# Fitting a nanobody to a charged helical face of a DUF6894 protein

A surface that mixes acidic, basic and greasy side chains poses an awkward problem: a binder has to cover the nonpolar patches while giving each buried charge a partner. This site on a DUF6894 domain-containing protein was of that kind, a helical face with a strand alongside it. Every effect described here rests on a model's assessment of a predicted interface, so structures and outcomes alike were computed, not measured.

Target sequence: MPRYHFDLVDSKTVADEGGAELPDDIMALDVAEEIARRLLAERPELRNRHFSILVTNEEGEEIGKVPLDVLH

Starting nanobody: EVQLVESGGGVVQPGGSLRLSCAASGFAFEDHSMSWVRQAPGKGPEWVSAILWFRGNTYYADSVKGRFTISRDNSKNTLYLQMNSLRPEDTALYYCAKDVYDFGLDYEFISSQGTLVTVSS

Folding the sequences together gives this model.
């Protein structure tokens, strides 16, 4: 099962949010949204700071980003 | 203290059905995704299914898709796995897990007791 990695990123920052073995990219992007929403709930100061959850695969390829600024 | 208690396992014949339950406590159940993981004798952990907390999207391993259904009842802090059309290869110790990431680490899912499902003639 493919492994994905999740990072909280902005223009200069990278903070490791962990990883998971997930069946496909579609689920990986849904998990990234869940991480983003949990981060906003726990740390509301991250809102409107241009952070995203970056999803990468094991080969280092970017699957996508989930911007925190568009979540409500 | 986070606690997860599985139940509903047993011995069934091939083609049978079982419903597993997972009673959760010690955390805000409704704010967390939940998953089912199984471990067959002599094998490593295998992810089975997940249900995400925000929109309730469900995901299944290809080996169980169409036969198993994950669900949750947030008012009872309980996760379920309905298993239909059971096969001998579904024989395993079944664990529920809090959250969906980090279940690639071999030992952290095994910390709960699990519930044993045996499918044999």
């Amino acid at each position: 099962m493919p492994r994905y990695h999740f990072d909280l990123v902005d223009s200069k920052t990278v903070a490791d949010e962990g990883g998971a073995e997930l069946p496909d990219d579609i689920m990986a992007l849904d998990v990234a949204e869940e991480i983003a929403r949990r981060l906003l709930a726990e740390r509301p100061e991250l809102r409107n700071r241009h952070f995203s959850i970056l999803v990468t695969n094991e080969e280092g390829e970017e699957i996508g980003k989930v911007p925190l600024d568009v979540l409500h | 203290e986070v606690q997860l208690v599985e139940s509903g396992g047993g011995v069934v014949q091939p083609g049978g059905s079982l419903r597993l339950s997972c009673a959760a406590s010690g955390f805000a159940f409704e704010d967390h995704s939940m998953s089912w993981v199984r471990q067959a004798p002599g094998k490593g952990p295998e992810w089975v299914s997940a249900i995400l907390w925000f929109r309730g999207n469900t995901y299944y391993a290809d080996s169980v898709k169409g036969r198993f259904t994950i669900s949750r009842d947030n008012s009872k802090n309980t996760l379920y796995l309905q298993m239909n059309s059971l096969r001998p290869e579904d024989t395993a110790l079944y664990y529920c897990a809090k959250d969906v990431y980090d279940f690639g680490l071999d030992y952290e899912f095994i910390s709960s007791q699990g519930t044993l499902v045996t499918v044999s003639s």

Numbering runs sequentially along each chain, not by an antibody scheme. In the starting model, binder residues 52 to 59 lay along the target helix from Met27 to Arg37, while binder Asp102 paired its backbone with that of the target's strand residue Gly19.

## Y59L

The Y59L variant was predicted to leave the nanobody far less able to bind than the starting design. Binder Tyr59 had rested on target Met27 and hydrogen-bonded to target Asp30. Leucine has neither ring nor hydroxyl, which may explain why no reliable complex emerged.

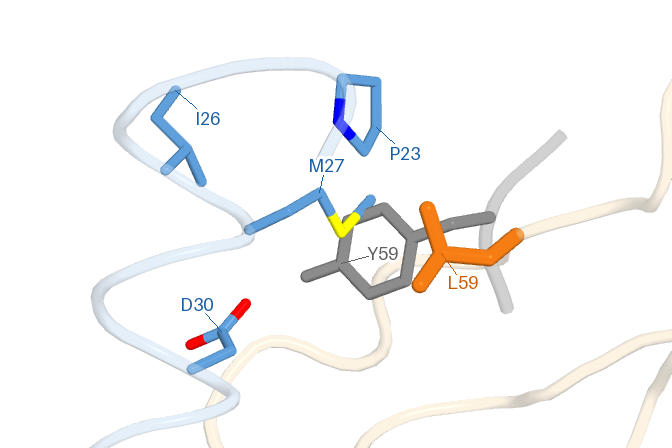
Y59L near target Ile26, Met27 and Asp30, with the old side chain gray, the new one orange and target residues blue. Here and below, any dashes link polar atoms that lie close in one sampled model; the discussion ignores those that don't recur across predictions.

## S33P, L52I and F54P

With these three changes, predicted binding was greatly reduced. Binder Ser33 had hydrogen-bonded to target Glu34, while Leu52 and Phe54 lay against target Asp30 and Arg37. Two prolines could well have distorted the loops, but the pose was too uncertain to tell.

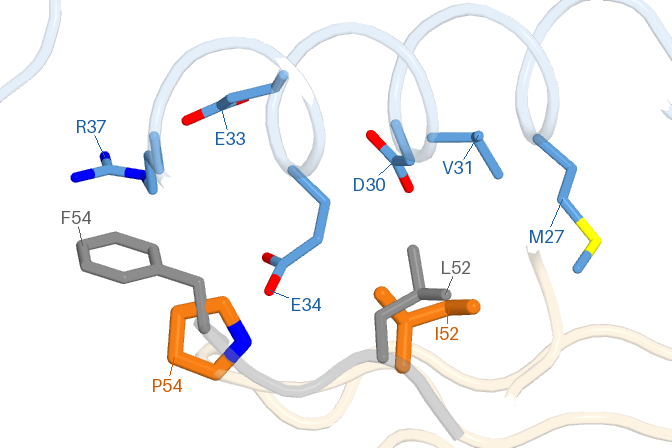
L52I and F54P beside target Asp30, Glu34 and Arg37.

## Y59R

According to the prediction, Y59R bound worse than the starting design. Arginine might in principle pair with target Asp30, but the nanobody could not be placed with confidence. A flexible cation was apparently no substitute for the tyrosine ring on target Met27.

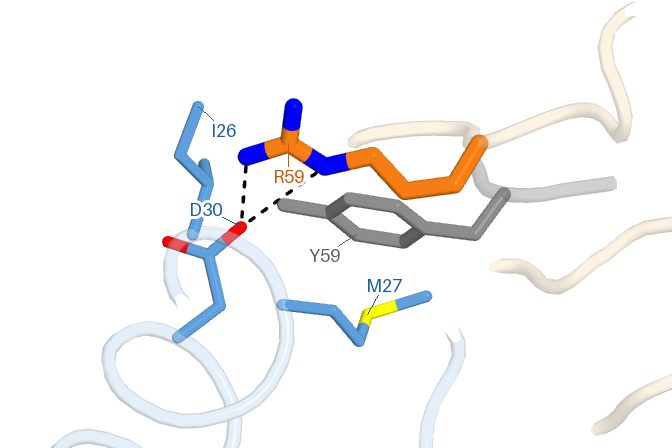
Y59R with target Ile26, Met27 and Asp30.

## D102E

The D102E variant was expected to bind about as well as the starting design, and was not kept. The backbone hydrogen bond to target Gly19 survived, although binder Phe103 lost contact with target Glu21. A main-chain interaction plausibly cares little about one extra side-chain methylene.

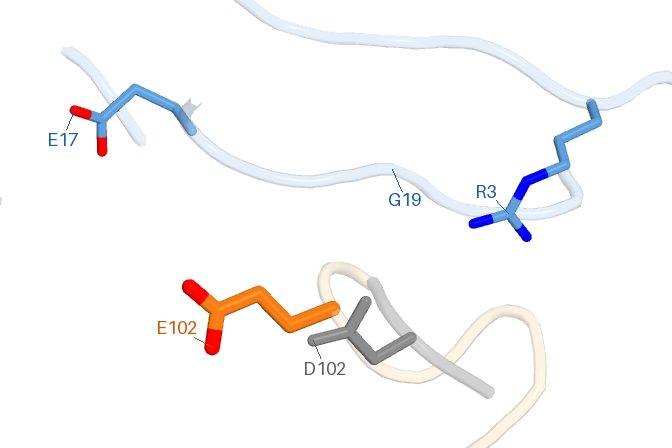
D102E with target Arg3, Glu17 and Gly19.

## L52M

With L52M applied, modelled binding was enhanced. Leucine had contacted target Asp30, and methionine reached target Val31 as well, probably because its unbranched chain extends farther. Binder Trp53 lost a backbone hydrogen bond to target Glu34, and binder Phe103 left target Glu21 and Leu22. Even so, this became the best design so far and the base for the next variants.

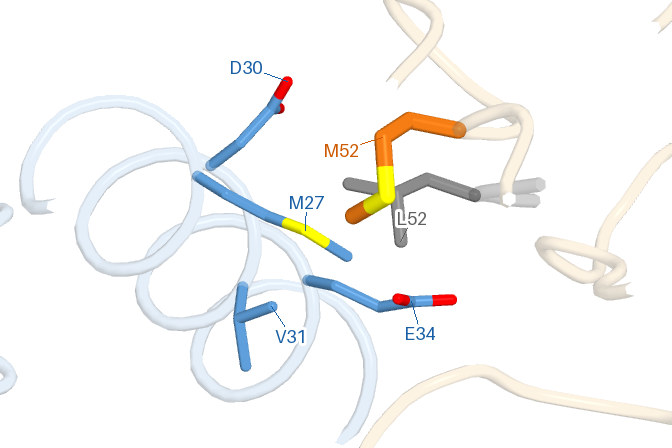
L52M among target Met27, Asp30, Val31 and Glu34.

## D31E, S33G and Y59R

The prediction had this variant binding far worse than the L52M design, with no dependable pose. Binder Asp31 had only grazed target Arg38, but Ser33 had hydrogen-bonded to target Glu34, and Tyr59 had covered target Ile26, Met27 and Asp30. Removing the hydroxyl partners of both acids was a likely cost.

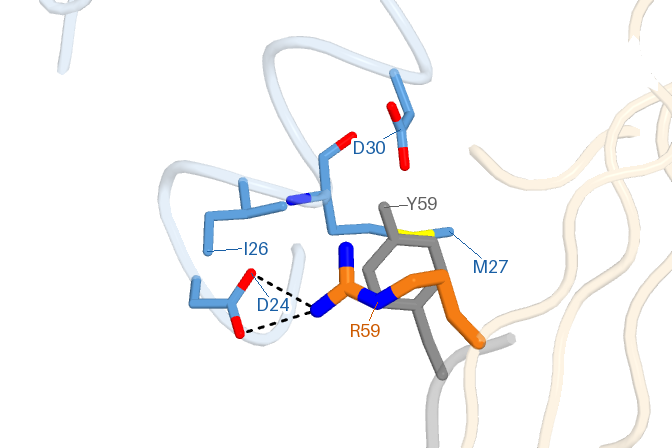
Y59R beside target Asp24, Ile26, Met27 and Asp30.

## W53H, F54E and Y101M

This combination was predicted to leave the nanobody less able to bind. Binder Glu54 formed a salt bridge with target Arg37, and Met101 reached target Phe6, Gly18, Gly19 and Ile35. However, His53 kept little of the tryptophan's hold on target Glu34, and the hydrogen bond from Tyr101 to target Arg38 disappeared. The new contacts seemingly did not repay those losses.

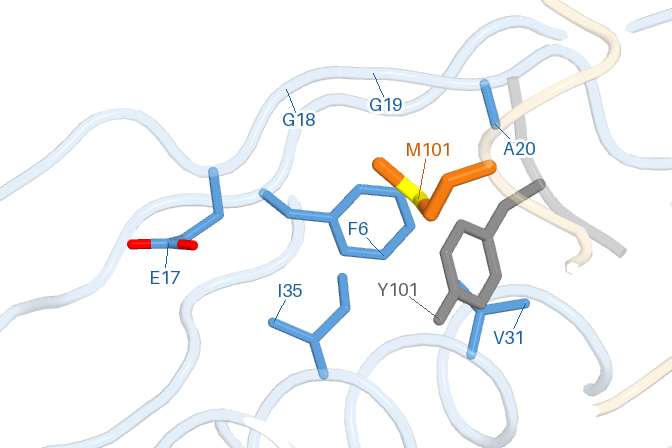
Y101M among target Phe6, Gly18, Gly19, Val31 and Ile35.

## W53K

With W53K alone, computed binding was reduced. Tryptophan had hydrogen-bonded to target Glu34 and lain against both it and target Arg37, whereas lysine found no lasting contact. Simply placing a positive charge near an acid did not produce a salt bridge.

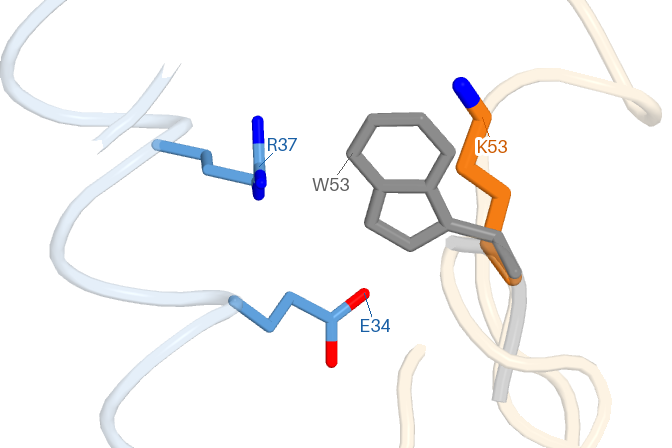
W53K with target Glu34 and Arg37.

## W53K, F54R and Y59W

According to the model, this variant bound far worse than the best design so far. It removed both binder rings that had rested on target Arg37, put cations in their place, and discarded the Tyr59 hydroxyl that served target Asp30. Charge repulsion may have contributed, though there was no trustworthy pose to inspect.

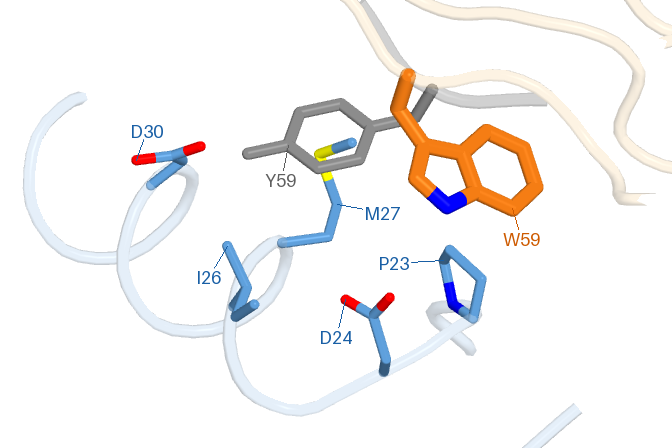
Y59W near target Pro23, Ile26, Met27 and Asp30.

## D31N, S33R and N57I

These changes were expected to leave the nanobody much less able to bind, and its position became uncertain. Binder Ser33 and Asn57 had hydrogen-bonded to target Glu34 and Asp30, respectively. Arginine may have been too large for the first role, and the isoleucine side chain cannot perform the second.

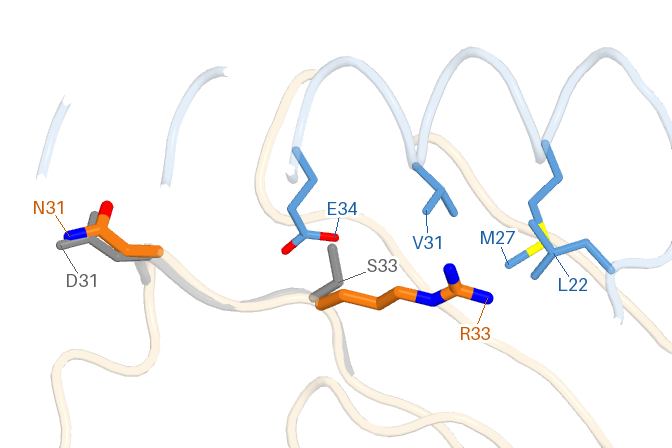
S33R and D31N, laid onto the earlier design's pose, with target Leu22, Met27, Val31 and Glu34.

## W53G, F103S and L105R

With these three changes, predicted binding was greatly enhanced. Binder Leu105 had lacked a steady partner, but Arg105 formed salt bridges with target Glu17 and Glu42 and lay against target Leu39, spanning strand and helix. Gly53 gave up the tryptophan's packing for a backbone hydrogen bond to target Glu34. Ser103 lost the phenylalanine's contact with target Ile35 and merely brushed target Glu17 and Gly18.

Other contacts shifted too: binder Val100 gained target Leu22, for example, while binder Asp99 lost its salt bridge to target Arg38. The arginine offered an attractive explanation, but no change was isolated. All three were carried forward with L52M as the best design so far.

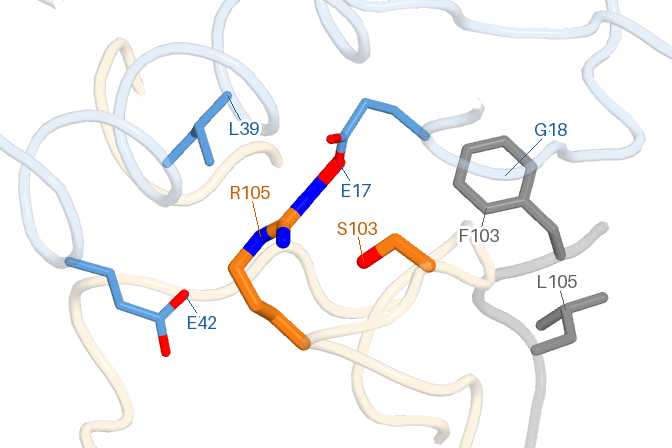
L105R and F103S, with the old binder laid onto the new pose, near target Glu17, Gly18, Leu39 and Glu42.

## G53W, D102E and R105L

The prediction put this variant's binding far below that of the new best design. Leu105 lost the salt bridges to target Glu17 and Glu42, although Trp53 again lay on target Glu34 and Glu102 paired with target Arg3. Since Ser103 remained, the earlier gain probably depended on binder position 53, 105 or both.

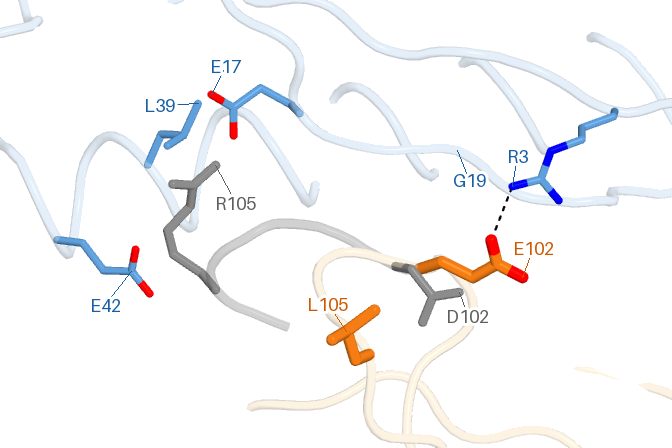
D102E and R105L with target Arg3, Glu17, Gly19, Leu39 and Glu42.

## R55L

The R55L variant was predicted to be far less able to bind, and yielded no reliable complex. Binder Arg55 had formed a salt bridge with target Glu33 while sitting close to target Arg37. Leucine removed attraction and repulsion together, so the attraction appeared to matter more.

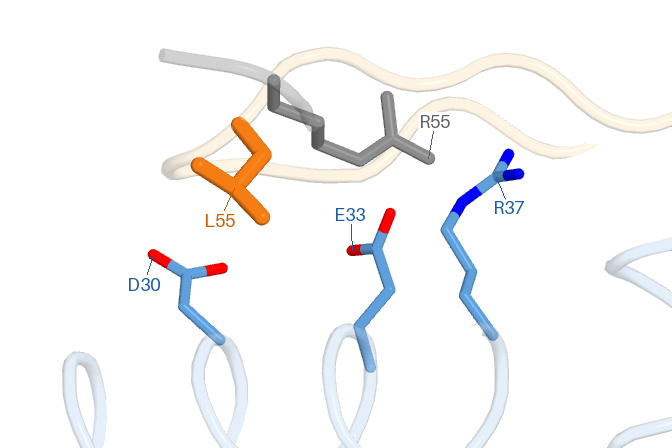
R55L beside target Asp30, Glu33 and Arg37.

## G53A

With G53A applied, modelled binding was reduced. The backbone hydrogen bond to target Glu34 gave way to a glancing contact, and binder Val100 and Arg105 slipped off target Leu22 and Leu39. In this arrangement, even a methyl group may have hindered the loop's close approach to the helix.

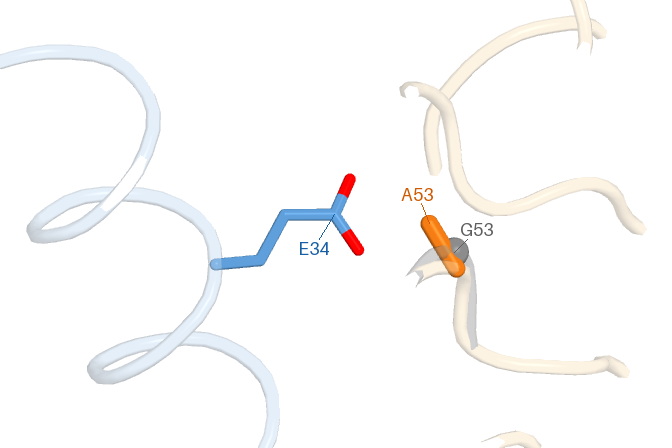
G53A with target Glu34.

## F54H, R105S and D106N

According to the prediction, this variant bound worse than the best design so far. His54 added a hydrogen bond to target Arg37, but Ser105 lost target Glu17 and Glu42, and Asn106 lost the salt bridge to target Arg38. Binder Asp99 and Tyr101 picked up that arginine, apparently without making up the difference.

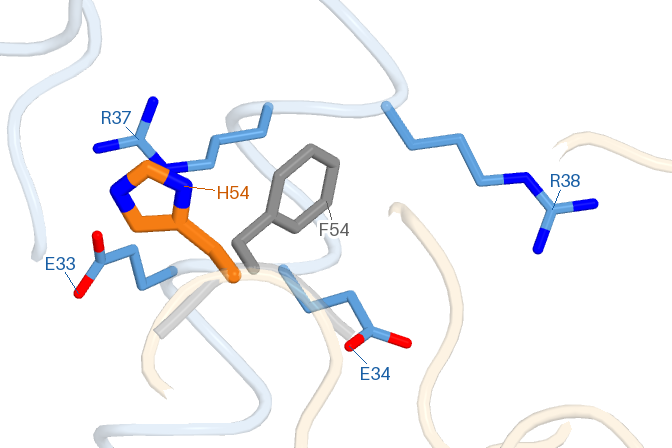
F54H among target Glu33, Glu34, Arg37 and Arg38.

## G53R

The G53R variant was expected to leave the nanobody much less able to bind. Arginine only skimmed target Glu34, forming no salt bridge and losing the backbone hydrogen bond. As with alanine, binder His32 and Val100 stopped packing against target Arg38 and Leu22, suggesting that a side chain here disturbed the wider fit.

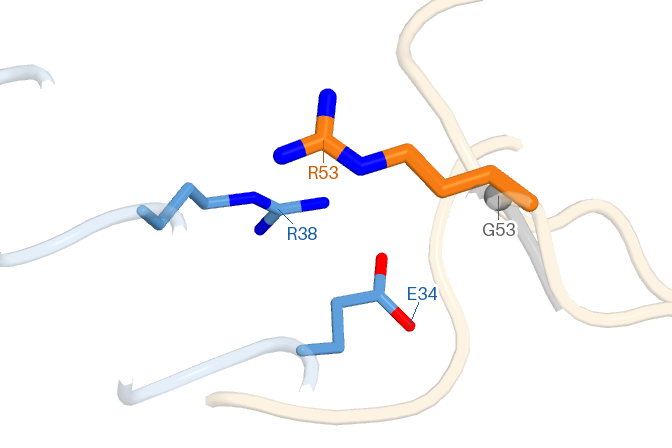
G53R with target Glu34 and Arg38.

## D31S, Y101F and S103R

With these changes, computed binding was reduced. Ser31 and Phe101 both lay against target Arg38. Arg103 paired with target Glu17 and Glu42, but it also approached the like charge of target Arg38, and binder Arg105 lost target Glu17 and Leu39. The two binder arginines may have competed for one acidic patch.

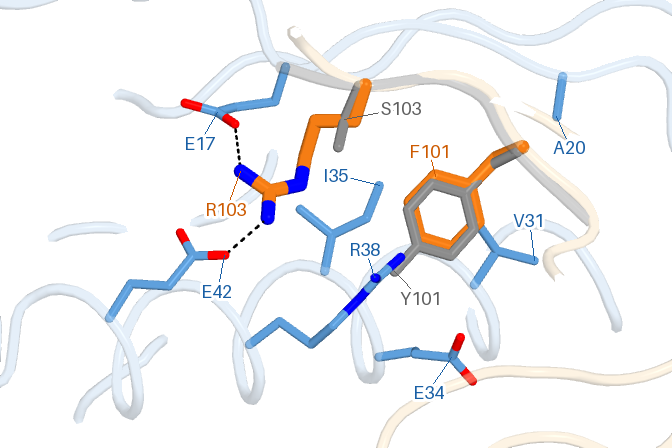
Y101F and S103R near target Glu17, Val31, Ile35, Arg38 and Glu42.

## R55Y, N57Q and Y59F

The model had this variant binding far worse than the best design so far, with no convincing placement. The changes removed the charge facing target Glu33 and altered both hydrogen-bond partners of target Asp30. Keeping a ring at binder position 59 was not enough, although the individual costs could not be separated.

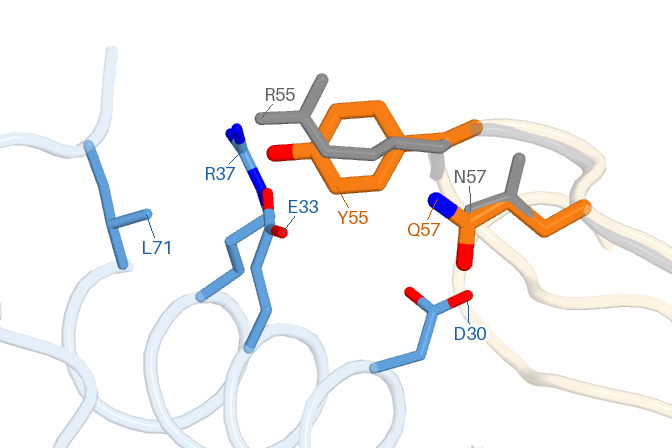
R55Y and N57Q, laid onto the earlier design's pose, with target Asp30, Glu33 and Arg37.

## D31E, V100P and R105L

This variant was predicted to be far less able to bind. Binder Glu31 stayed marginal, Pro100 kept target Leu22 but lost target Met27, and Leu105 only grazed target Gly19. Losing the salt bridges to target Glu17 and Glu42 was again a plausible cause, though not an isolated one.

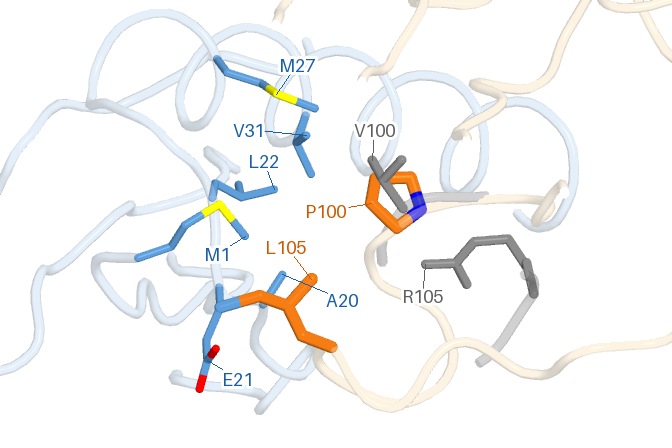
R105L and V100P, with the old binder laid onto the new pose, near target Ala20, Leu22, Met27 and Val31.

## The design with L52M, W53G, F103S and L105R

The best design overall carried these four changes. Its interface was modelled with confidence, and it was predicted to bind far better than the starting nanobody.

Final sequence: EVQLVESGGGVVQPGGSLRLSCAASGFAFEDHSMSWVRQAPGKGPEWVSAIMGFRGNTYYADSVKGRFTISRDNSKNTLYLQMNSLRPEDTALYYCAKDVYDSGRDYEFISSQGTLVTVSS

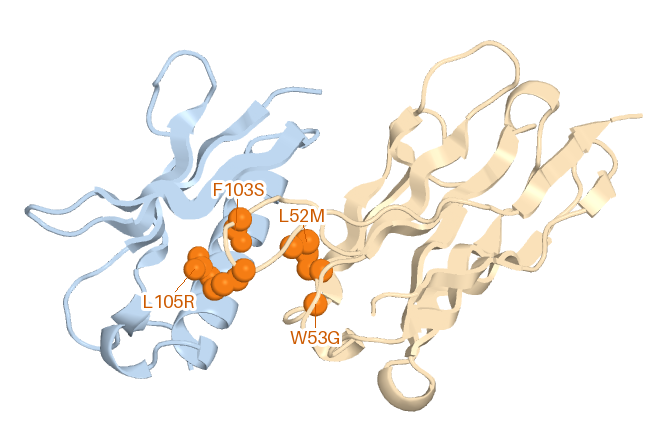
The whole final complex, with the target pale blue, the binder pale orange and the side chains that differ from the start as orange spheres.

## What this target wants from a binder

The predictions favored a partner for each of the helix's interface acids: binder Asn57 and Tyr59 for target Asp30, Arg55 for target Glu33, and Ser33 and the Gly53 backbone for target Glu34. Single changes supported tyrosine at 59, arginine at 55 and, in the final arrangement, glycine at 53. Arginine at 105, reaching target Glu17 and Glu42, also appeared valuable, although it was only ever changed in combination.

Between these polar anchors, the favored design placed binder Met52 and Tyr101 against target Val31, Val100 against target Leu22 and Met27, and Phe54 against target Arg37. Binder His32 and Asp106 met target Arg38, while position 102 held target Gly19 through its backbone with either acidic side chain.

The predictions disfavored adding a side chain back at 53, replacing Tyr59, or removing the charge at 55. Combinations that introduced loop prolines or a second arginine at 103 also fared poorly. An added salt bridge did not rescue variants that gave up established contacts, so a new charge looked most useful where it reached unclaimed partners from a previously idle position.